# Nanobody substitutions at the surface of eIF5A

The target was eukaryotic translation initiation factor 5A (eIF5A) from Eurotiomycetes, possibly a single domain of the protein.

Target sequence: MADDEQVAIDIFTGKKLEDLSPSTHNMDVPNVRRQEYQLLDITDDGFLNLMKEDGTPKDDVKLPPGEVGEKIERLFRTEEKDVNVVVLTAMGEEVAMDAKEVAH

Starting nanobody, numbered sequentially rather than by an antibody scheme: QVQLVESGGGLVQPGGSLRLSCAASGSISRINAMGWYRQAPGKQRELVAHIIGGVITYYADSVKGRFTISRDNAKNTVYLQMNSLKPEDTAVYYCNEKVLEDTPDDGPLRILVVSWGQGTQVTVSS

Predicted starting complex, target first:
């Protein structure tokens, strides 16, 4: 009966979008995912070696420029802390957006 | 509470350029999705471009290669550089912010709040 596309316009967008301006179609909103990974290393060519939740490596995220990259390097290299990296995924792209010190 | 104020609209000849600005009165969250929508007379409002987390960009096919979205975190401002403008680009352009949930949990992020600016007119006419 209802496909996700038809339902998105009529049913759950109406419920979840009460704060939105009228006439807006939420089908244009990209899916944004957050994933936190343990940082294992920062490579010489500027990549983050991360560990996935299943224990396998993830090596395809670049060290970001600017404040986030500086925070990652400061916590991991200078302060020698255990670091988790927050990665956002949207539209097939991934970017490191934050670094967190792991508490023990 | 974030207030969005657009500027930079105007009248321009085909082939010309404009730069739209959207200034926020409060802090723009690092993980917010910000974007530009446009509405021409008699048409539905359509997405032009998004920028997510200040880095990940998306463009509608009709503007790809001609428009560039960017964010200046220091000024709490999102820009839309519009080059090679065509009469079909004539519309009111609206800035939009979608505040994403700030959660330690992994997974998809929900949209908590959507804010719109009041719009700025862009007219491309010979």
């Amino acid at each position: 009966m209802a496909d996700d596309e038809q339902v998105a316009i009529d049913i759950f967008t109406g419920k979840k979008l009460e704060d939105l301006s009228p006439s807006t179609h939420n089908m244009d909103v990209p899916n944004v995912r957050r994933q936190e990974y343990q940082l294992l290393d920062i490579t010489d060519d500027g990549f983050l070696n991360l560990m996935k939740e299943d224990g396998t490596p993830k090596d395809d995220v670049k060290l970001p420029p600017g404040e986030v990259g500086e925070k990652i390097e400061r916590l991991f290299r200078t302060e020698e802390k255990d670091v988790n990296v927050v990665v956002l995924t949207a539209m097939g792209e991934e970017v490191a957006m934050d670094a967190k010190e792991v508490a023990h | 509470q974030v207030q969005l104020v657009e500027s930079g609209g105007g009248l321009v000849q085909p082939g010309g350029s404009l730069r739209l600005s959207c200034a926020a009165s409060g802090s723009i969250s690092r993980i917010n999705a910000m974007g530009w929508y446009r509405q021409a007379p008699g048409k539905q409002r359509e997405l032009v471009a998004h920028i997510i987390g200040g880095v990940i960009t998306y463009y509608a096919d009709s503007v790809k290669g001609r428009f560039t979205i960017s964010r200046d975190n220091a000024k709490n401002t999102v820009y839309l550089q519009m080059n090679s403008l065509k009469p079909e680009d004539t519309a009111v352009y609206y800035c939009n912010e979608k505040v994403l949930e700030d959660t330690p949990d992994d997974g998809p992020l929900r949209i908590l709040v959507v804010s719109w600016g009041q719009g700025t007119q862009v007219t491309v006419s010979s």

All structures and binding outcomes described here were computed, not measured.

## Around target Pro30 and Val32

The first design changed binder Leu100 to Tyr in CDR3, where the leucine had packed against target Val32. When introduced into the nanobody, this substitution was predicted to improve binding. The binder settled into a shifted pose, with tyrosine keeping the Val32 contact and adding a hydrogen bond to the backbone of target Pro30. Tyrosine combines a broad packing surface with a polar tip, which probably suited a site where a hydrophobic side chain lay beside accessible backbone. This design became the parent, the sequence on which further substitutions were made.

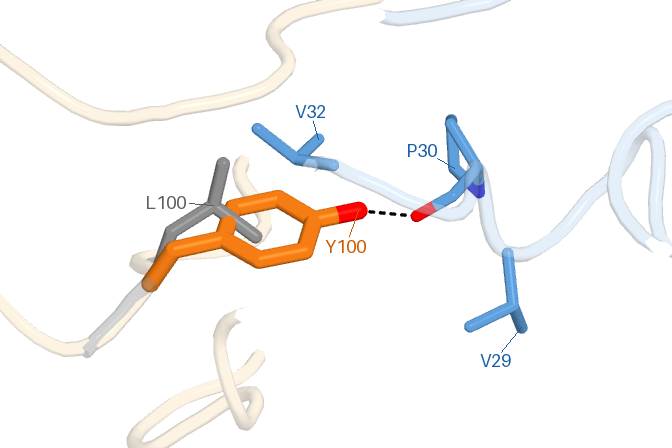
Binder Leu100 to Tyr beside target Val29, Pro30 and Val32, with the old side chain in gray, the new one in orange and target residues in blue. In every panel, a dashed line is a polar contact in that particular model; some don't hold up in repeat predictions, and the text doesn't count them.

In CDR2, binder Ile52, which rested against target Pro30 and Ala90, was changed to Trp. In the modelled complex, the variant bound less favorably than the parent. Tryptophan reached target Val32, Leu88 and Ala90 but left Pro30, and the pose moved. Binder Tyr37 and Tyr100 lost their hydrogen bonds to the target backbone. The large ring may have gained its own contacts at the cost of displacing the rest of the interface.

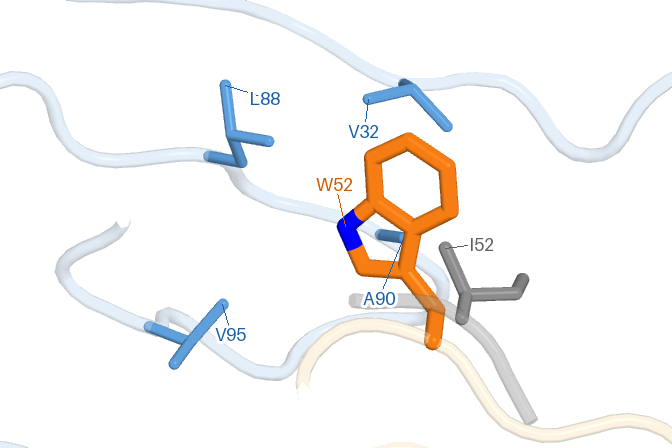
Binder Ile52 to Trp among target Val32, Leu88, Ala90 and Val95.

## The CDR3 loop along target Arg34

Binder Gly107, whose backbone was hydrogen-bonded to that of target Arg34, was changed to Ser. In the predictions, this appeared to compromise binding. Serine only grazed target Val32 and Arg33, and the backbone bond disappeared as the pose shifted. Binder Pro104 and Asp106 also lost their bonds to Arg34, although binder Asp102 gained a salt bridge with it. Glycine can adopt backbone angles that other residues find costly, and the loop may have depended on that freedom.

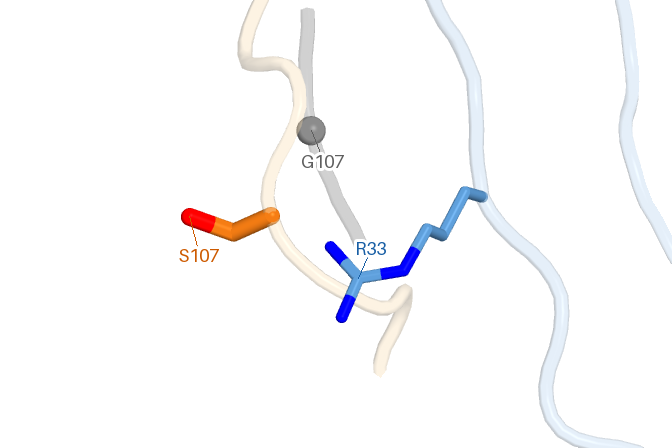
Binder Gly107 to Ser near target Arg33.

Another design changed the same Gly107 to Leu, placing a hydrophobic side chain at this backbone contact with target Arg34. With leucine in place, the modelled binder plausibly bound worse. Like serine, leucine made only marginal contact with target Val32 and Arg33, and the same bonds to Arg34 were lost. The similar response to such different side chains suggested that the loop had little tolerance for any side chain here.

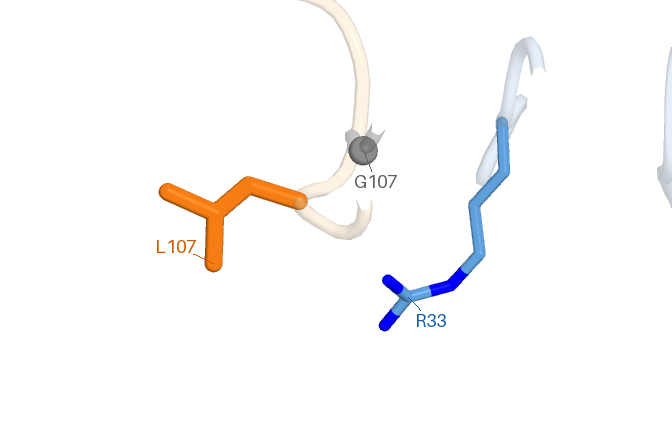
Binder Gly107 to Leu near target Arg33.

Next, binder Asp106 was changed to His. The aspartate had formed a salt bridge with target Arg34, packed against Gln35 and hydrogen-bonded to the Glu36 backbone, while lying near the like charge of target Glu53. The computed verdict was impaired binding. In a shifted pose, histidine hydrogen-bonded to Gln35 and Glu53, but the salt bridge from this position was gone, as were the backbone bonds from binder Thr103, Pro104 and Gly107 to Arg34. Relieving a possible repulsion apparently did not make up for loosening the loop's hold on the arginine.

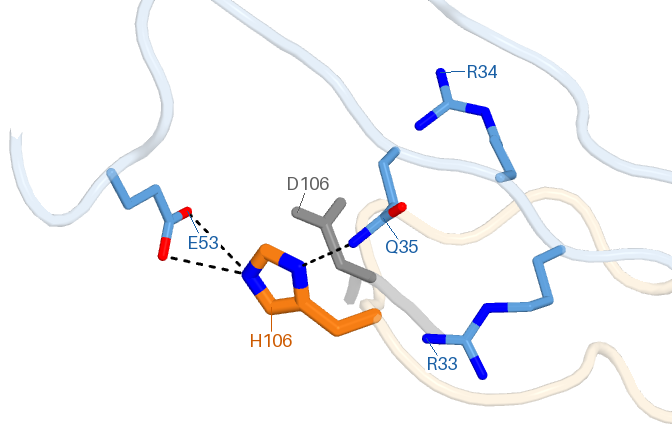
Binder Asp106 to His with target Arg33, Arg34, Gln35 and Glu53.

One design paired two binder substitutions, Asp106 to Thr and Pro108 to Asn. The aspartate had engaged target Arg34, Gln35 and Glu36, and the proline had lain against target Arg33. Predicted recognition of the target was poorer in this variant. Threonine kept only the packing on Gln35, while asparagine merely brushed target Asn31, Val32 and Arg33. Losing either the charge or the proline's rigidity could have mattered, and this design could not separate them.

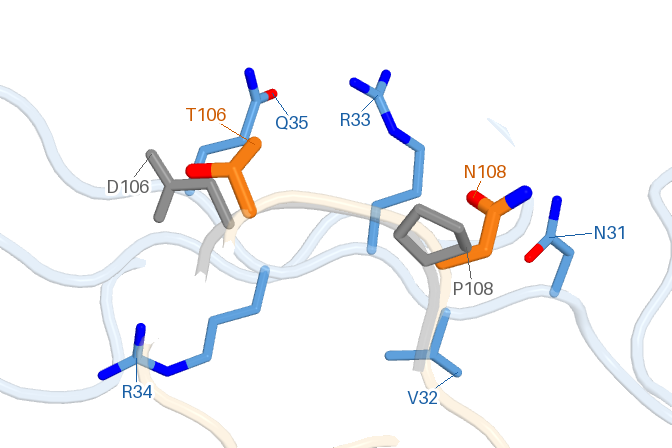
Binder Asp106 to Thr and Pro108 to Asn along target Asn31, Val32, Arg33, Arg34 and Gln35.

Binder Asp106 to Thr was then tested alone, again replacing the salt-bridge partner of target Arg34. Introduced into the parent, it was predicted to impair binding. The pose shifted, and threonine touched Gln35 without bonding to Arg34 or Glu36. This substitution was therefore enough to cause a predicted loss, leaving the effect of Asn108 unresolved. Together with histidine, it suggested that position 106 needed its negative charge.

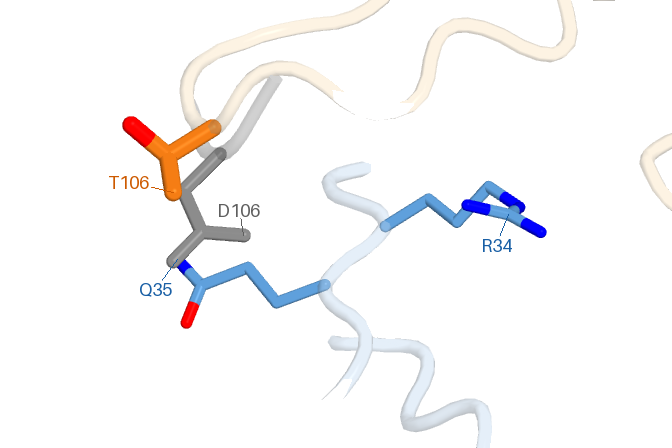
Binder Asp106 to Thr beside target Arg34 and Gln35.

## CDR3 facing target Val32 and Lys100

Binder Tyr100, which packed on target Val32 and bonded to the Pro30 backbone, was changed to Asn. The variant was computed to bind far less favorably than the parent. No reliable pose emerged, so its contacts could not be interpreted. Asparagine can form hydrogen bonds, but it probably lacked the reach and hydrophobic surface that tyrosine, and to some extent leucine, had supplied.

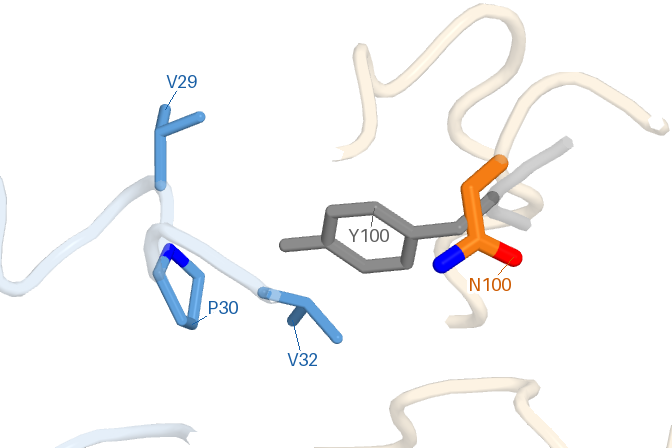
Binder Tyr100 to Asn, laid onto the parent's pose near target Val29, Pro30 and Val32.

Farther along the loop, binder Pro104 was changed to Asp. The proline had contributed a backbone hydrogen bond to target Arg34. In the calculations, the substitution appeared to boost binding. Aspartate preserved that bond and added a salt bridge with target Lys100, while binder Arg30 gained contact with target Met97. The likely benefit was a new charge pair obtained without disturbing the existing backbone interaction. This design became the parent, carrying Tyr100 and Asp104.

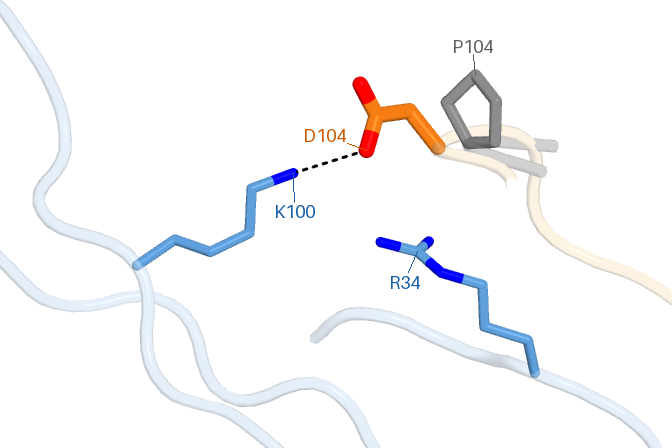
Binder Pro104 to Asp with target Arg34 and Lys100.

## Around target Met97 and Val29

In CDR1, binder Arg30 was changed to Ser. Arginine had packed on target Met97 and formed a salt bridge with target Asp98. With serine in place, the model suggested that the nanobody bound worse. The short side chain scarcely reached Met97 and made no salt bridge. In this parent, the arginine's long stem, its charged tip or both appeared to be useful.

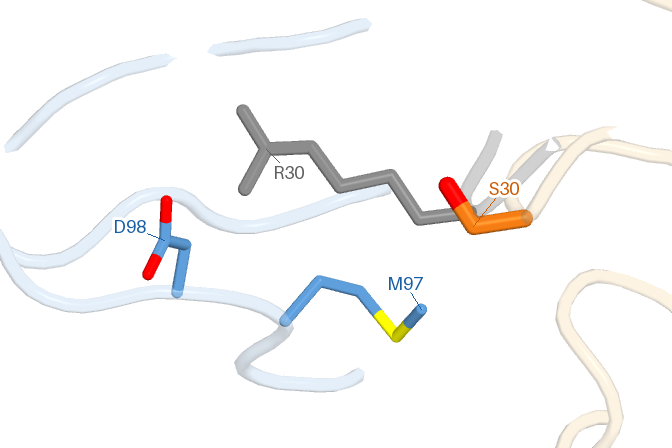
Binder Arg30 to Ser beside target Met97 and Asp98.

Binder Asp102, a CDR3 residue with no persistent target contact, was changed to Ile. The prediction for binding was impairment. Isoleucine made no lasting contact either, although the pose shifted. The contacts did not explain this result, and an indirect effect on loop shape or overall charge remained only a possibility.

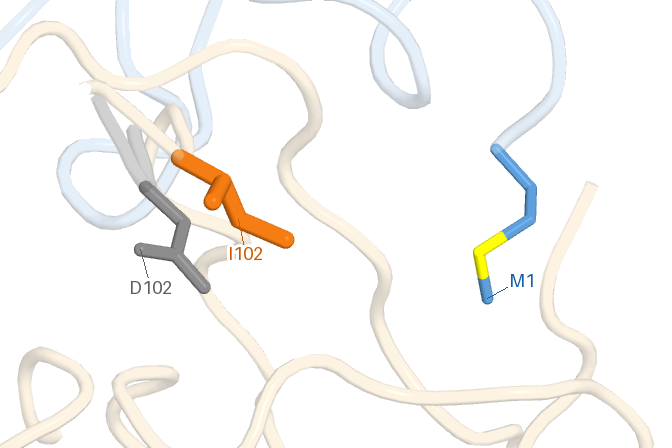
Binder Asp102 to Ile, shown with target Met1.

The next design combined binder Gly53 to Val in CDR2 with binder Lys98 to Leu in CDR3. The glycine had no stable target contact, whereas the lysine had packed on target Val29 and Pro30 and bonded to the Asp28 backbone. In this variant, predicted recognition of the target was better. Valine packed on target Met97, which binder Arg30 and Ile31 no longer contacted, and leucine kept only the Val29 contact. In the shifted pose, binder Tyr37, Ile56 and Ile111 gained packing on target Met27, Ala90 and Val29, respectively. Covering Met97 with valine or removing a charge from beside Val29 might have helped, but neither substitution was tested alone. Both were carried into the new parent.

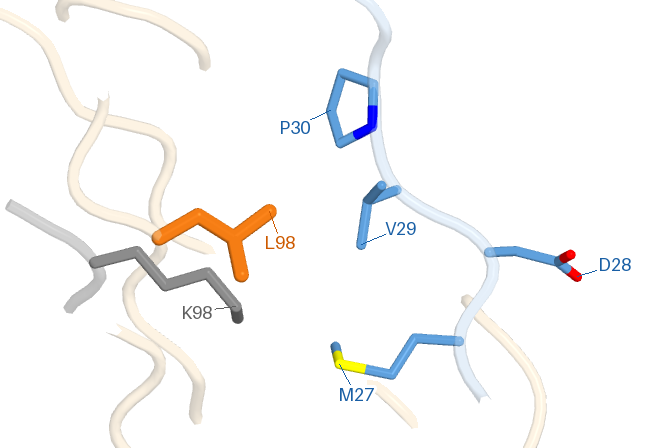
Binder Lys98 to Leu beside target Met27, Asp28, Val29 and Pro30.

## The edges of the interface

Binder Asp104, with its backbone bond to target Arg34 and salt bridge to target Lys100, was changed to Glu. This substitution had essentially no predicted effect on binding. Glutamate kept those interactions and added a salt bridge with Arg34, but it also approached the negative charge of target Glu36. Attraction and repulsion may have roughly cancelled. The parent retained aspartate.

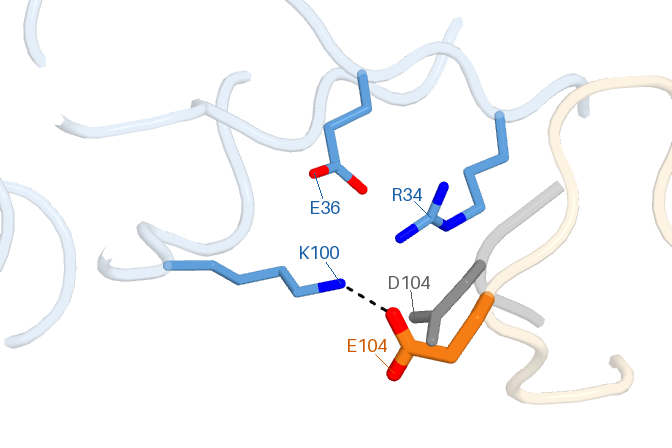
Binder Asp104 to Glu with target Arg34, Glu36 and Lys100.

Binder Ile111, which lay against target Val29 from CDR3, was changed to Val. In the modelled complex, the variant bound about as favorably as the parent. Valine kept the Val29 contact and, with a shift in pose, also touched target Thr24. Either branched hydrophobic side chain seemed sufficient, and isoleucine stayed.

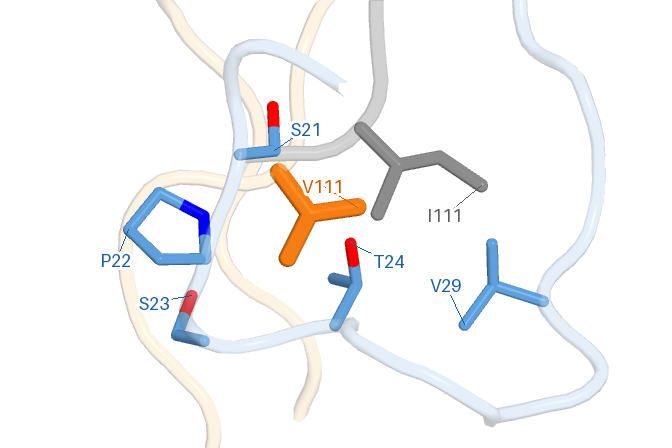
Binder Ile111 to Val near target Ser21, Pro22, Ser23, Thr24 and Val29.

Binder Arg30 to Ser was tried again in the current parent, where arginine formed its salt bridge with target Asp98 but no longer packed on Met97. This time the substitution appeared neutral in the predictions. The pose shifted, and serine again made only glancing contact with Met97. With binder Val53 now covering that methionine, arginine may have had less to contribute, so the same substitution could fare differently in different parents. Arg30 was retained.

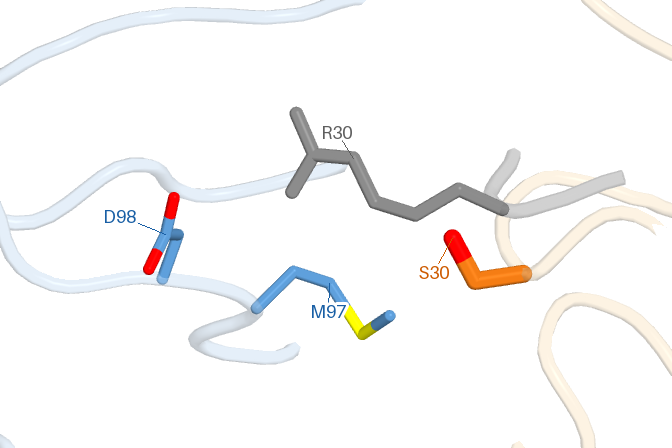
Binder Arg30 to Ser near target Met97 and Asp98.

## CDR3 along target Met27 to Arg34

Binder Tyr100 to Thr was combined with binder Val114 to Leu. The tyrosine had engaged target Pro30 and Val32, and the valine had packed on target Met27. With both substitutions in place, the nanobody was expected to bind far worse. Threonine made no sustained target contact, while leucine still touched Met27. The pose moved, and binder Tyr37 lost its packing on Met27. Given the earlier asparagine result, removal of the tyrosine was the likelier cause, though a contribution from Leu114 could not be excluded.

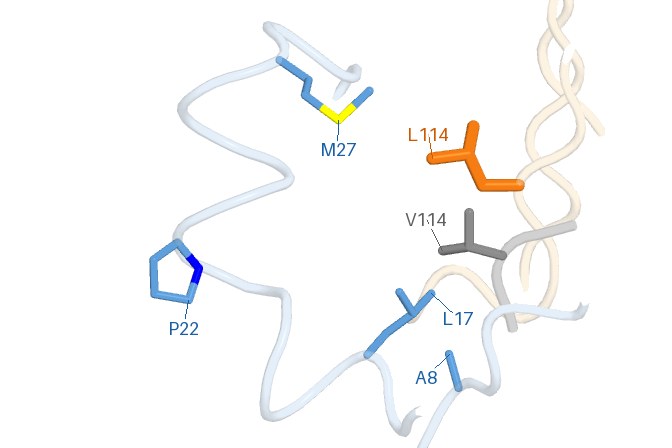
Binder Val114 to Leu with target Ala8, Leu17, Pro22 and Met27.

Binder Leu109 was changed to Ser. Leucine had paired its backbone with that of target Val32 and packed against both Val32 and Arg34. The computed verdict was weaker binding. In a shifted pose, serine kept the backbone bond and the Val32 contact but lost the packing on Arg34. A new salt bridge from binder Asp104 to Arg34 evidently did not compensate. The nonpolar stem of an arginine is a packing surface too, and leucine probably covered it better.

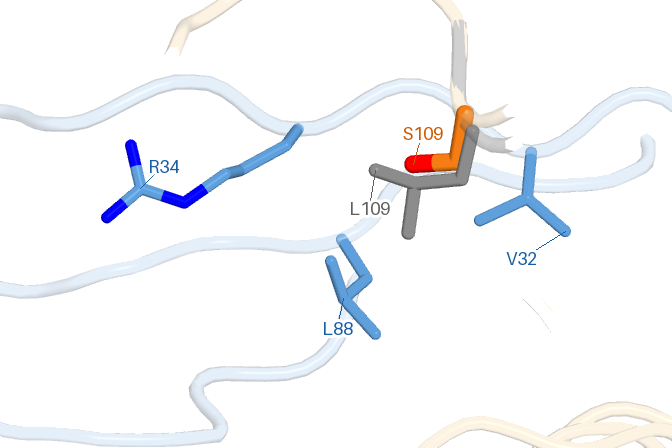
Binder Leu109 to Ser with target Val32, Arg34 and Leu88.

## The complete interface

The best design overall carried Gly53 to Val, Lys98 to Leu, Leu100 to Tyr and Pro104 to Asp. It was predicted to bind far better than the starting nanobody, and its interface was modelled with confidence.

Final sequence: QVQLVESGGGLVQPGGSLRLSCAASGSISRINAMGWYRQAPGKQRELVAHIIVGVITYYADSVKGRFTISRDNAKNTVYLQMNSLKPEDTAVYYCNELVYEDTDDDGPLRILVVSWGQGTQVTVSS

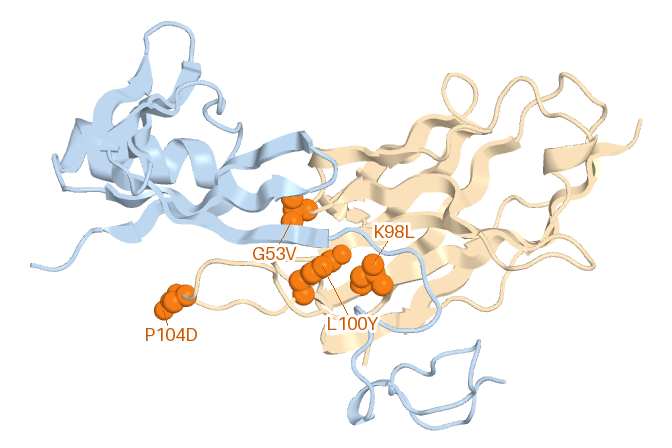
The final complex, with the target in pale blue, the binder in pale orange and the side chains that differ from the start as orange spheres.

The predictions favored a CDR3 that followed the target from Val29 to Glu36 and held Arg34 through both backbone and side-chain contacts. On the binder, this meant tyrosine at 100 for packing and a hydrogen bond, aspartate at 106, glycine at 107 and a sizeable hydrophobic residue such as leucine at 109. Either aspartate or glutamate served at 104, opposite target Lys100.

Around this core, the predictions favored moderate hydrophobic side chains: isoleucine at binder position 52, isoleucine or valine at 111, and Val53 with Leu98 as a pair, facing target Met97 and Val29. Binder Arg30 seemed dispensable once that pair was present. The changes to avoid were small polar residues at 100 or 109, side chains at 107, loss of the charge at 106, tryptophan at 52 and, for reasons the contacts left unclear, isoleucine at 102.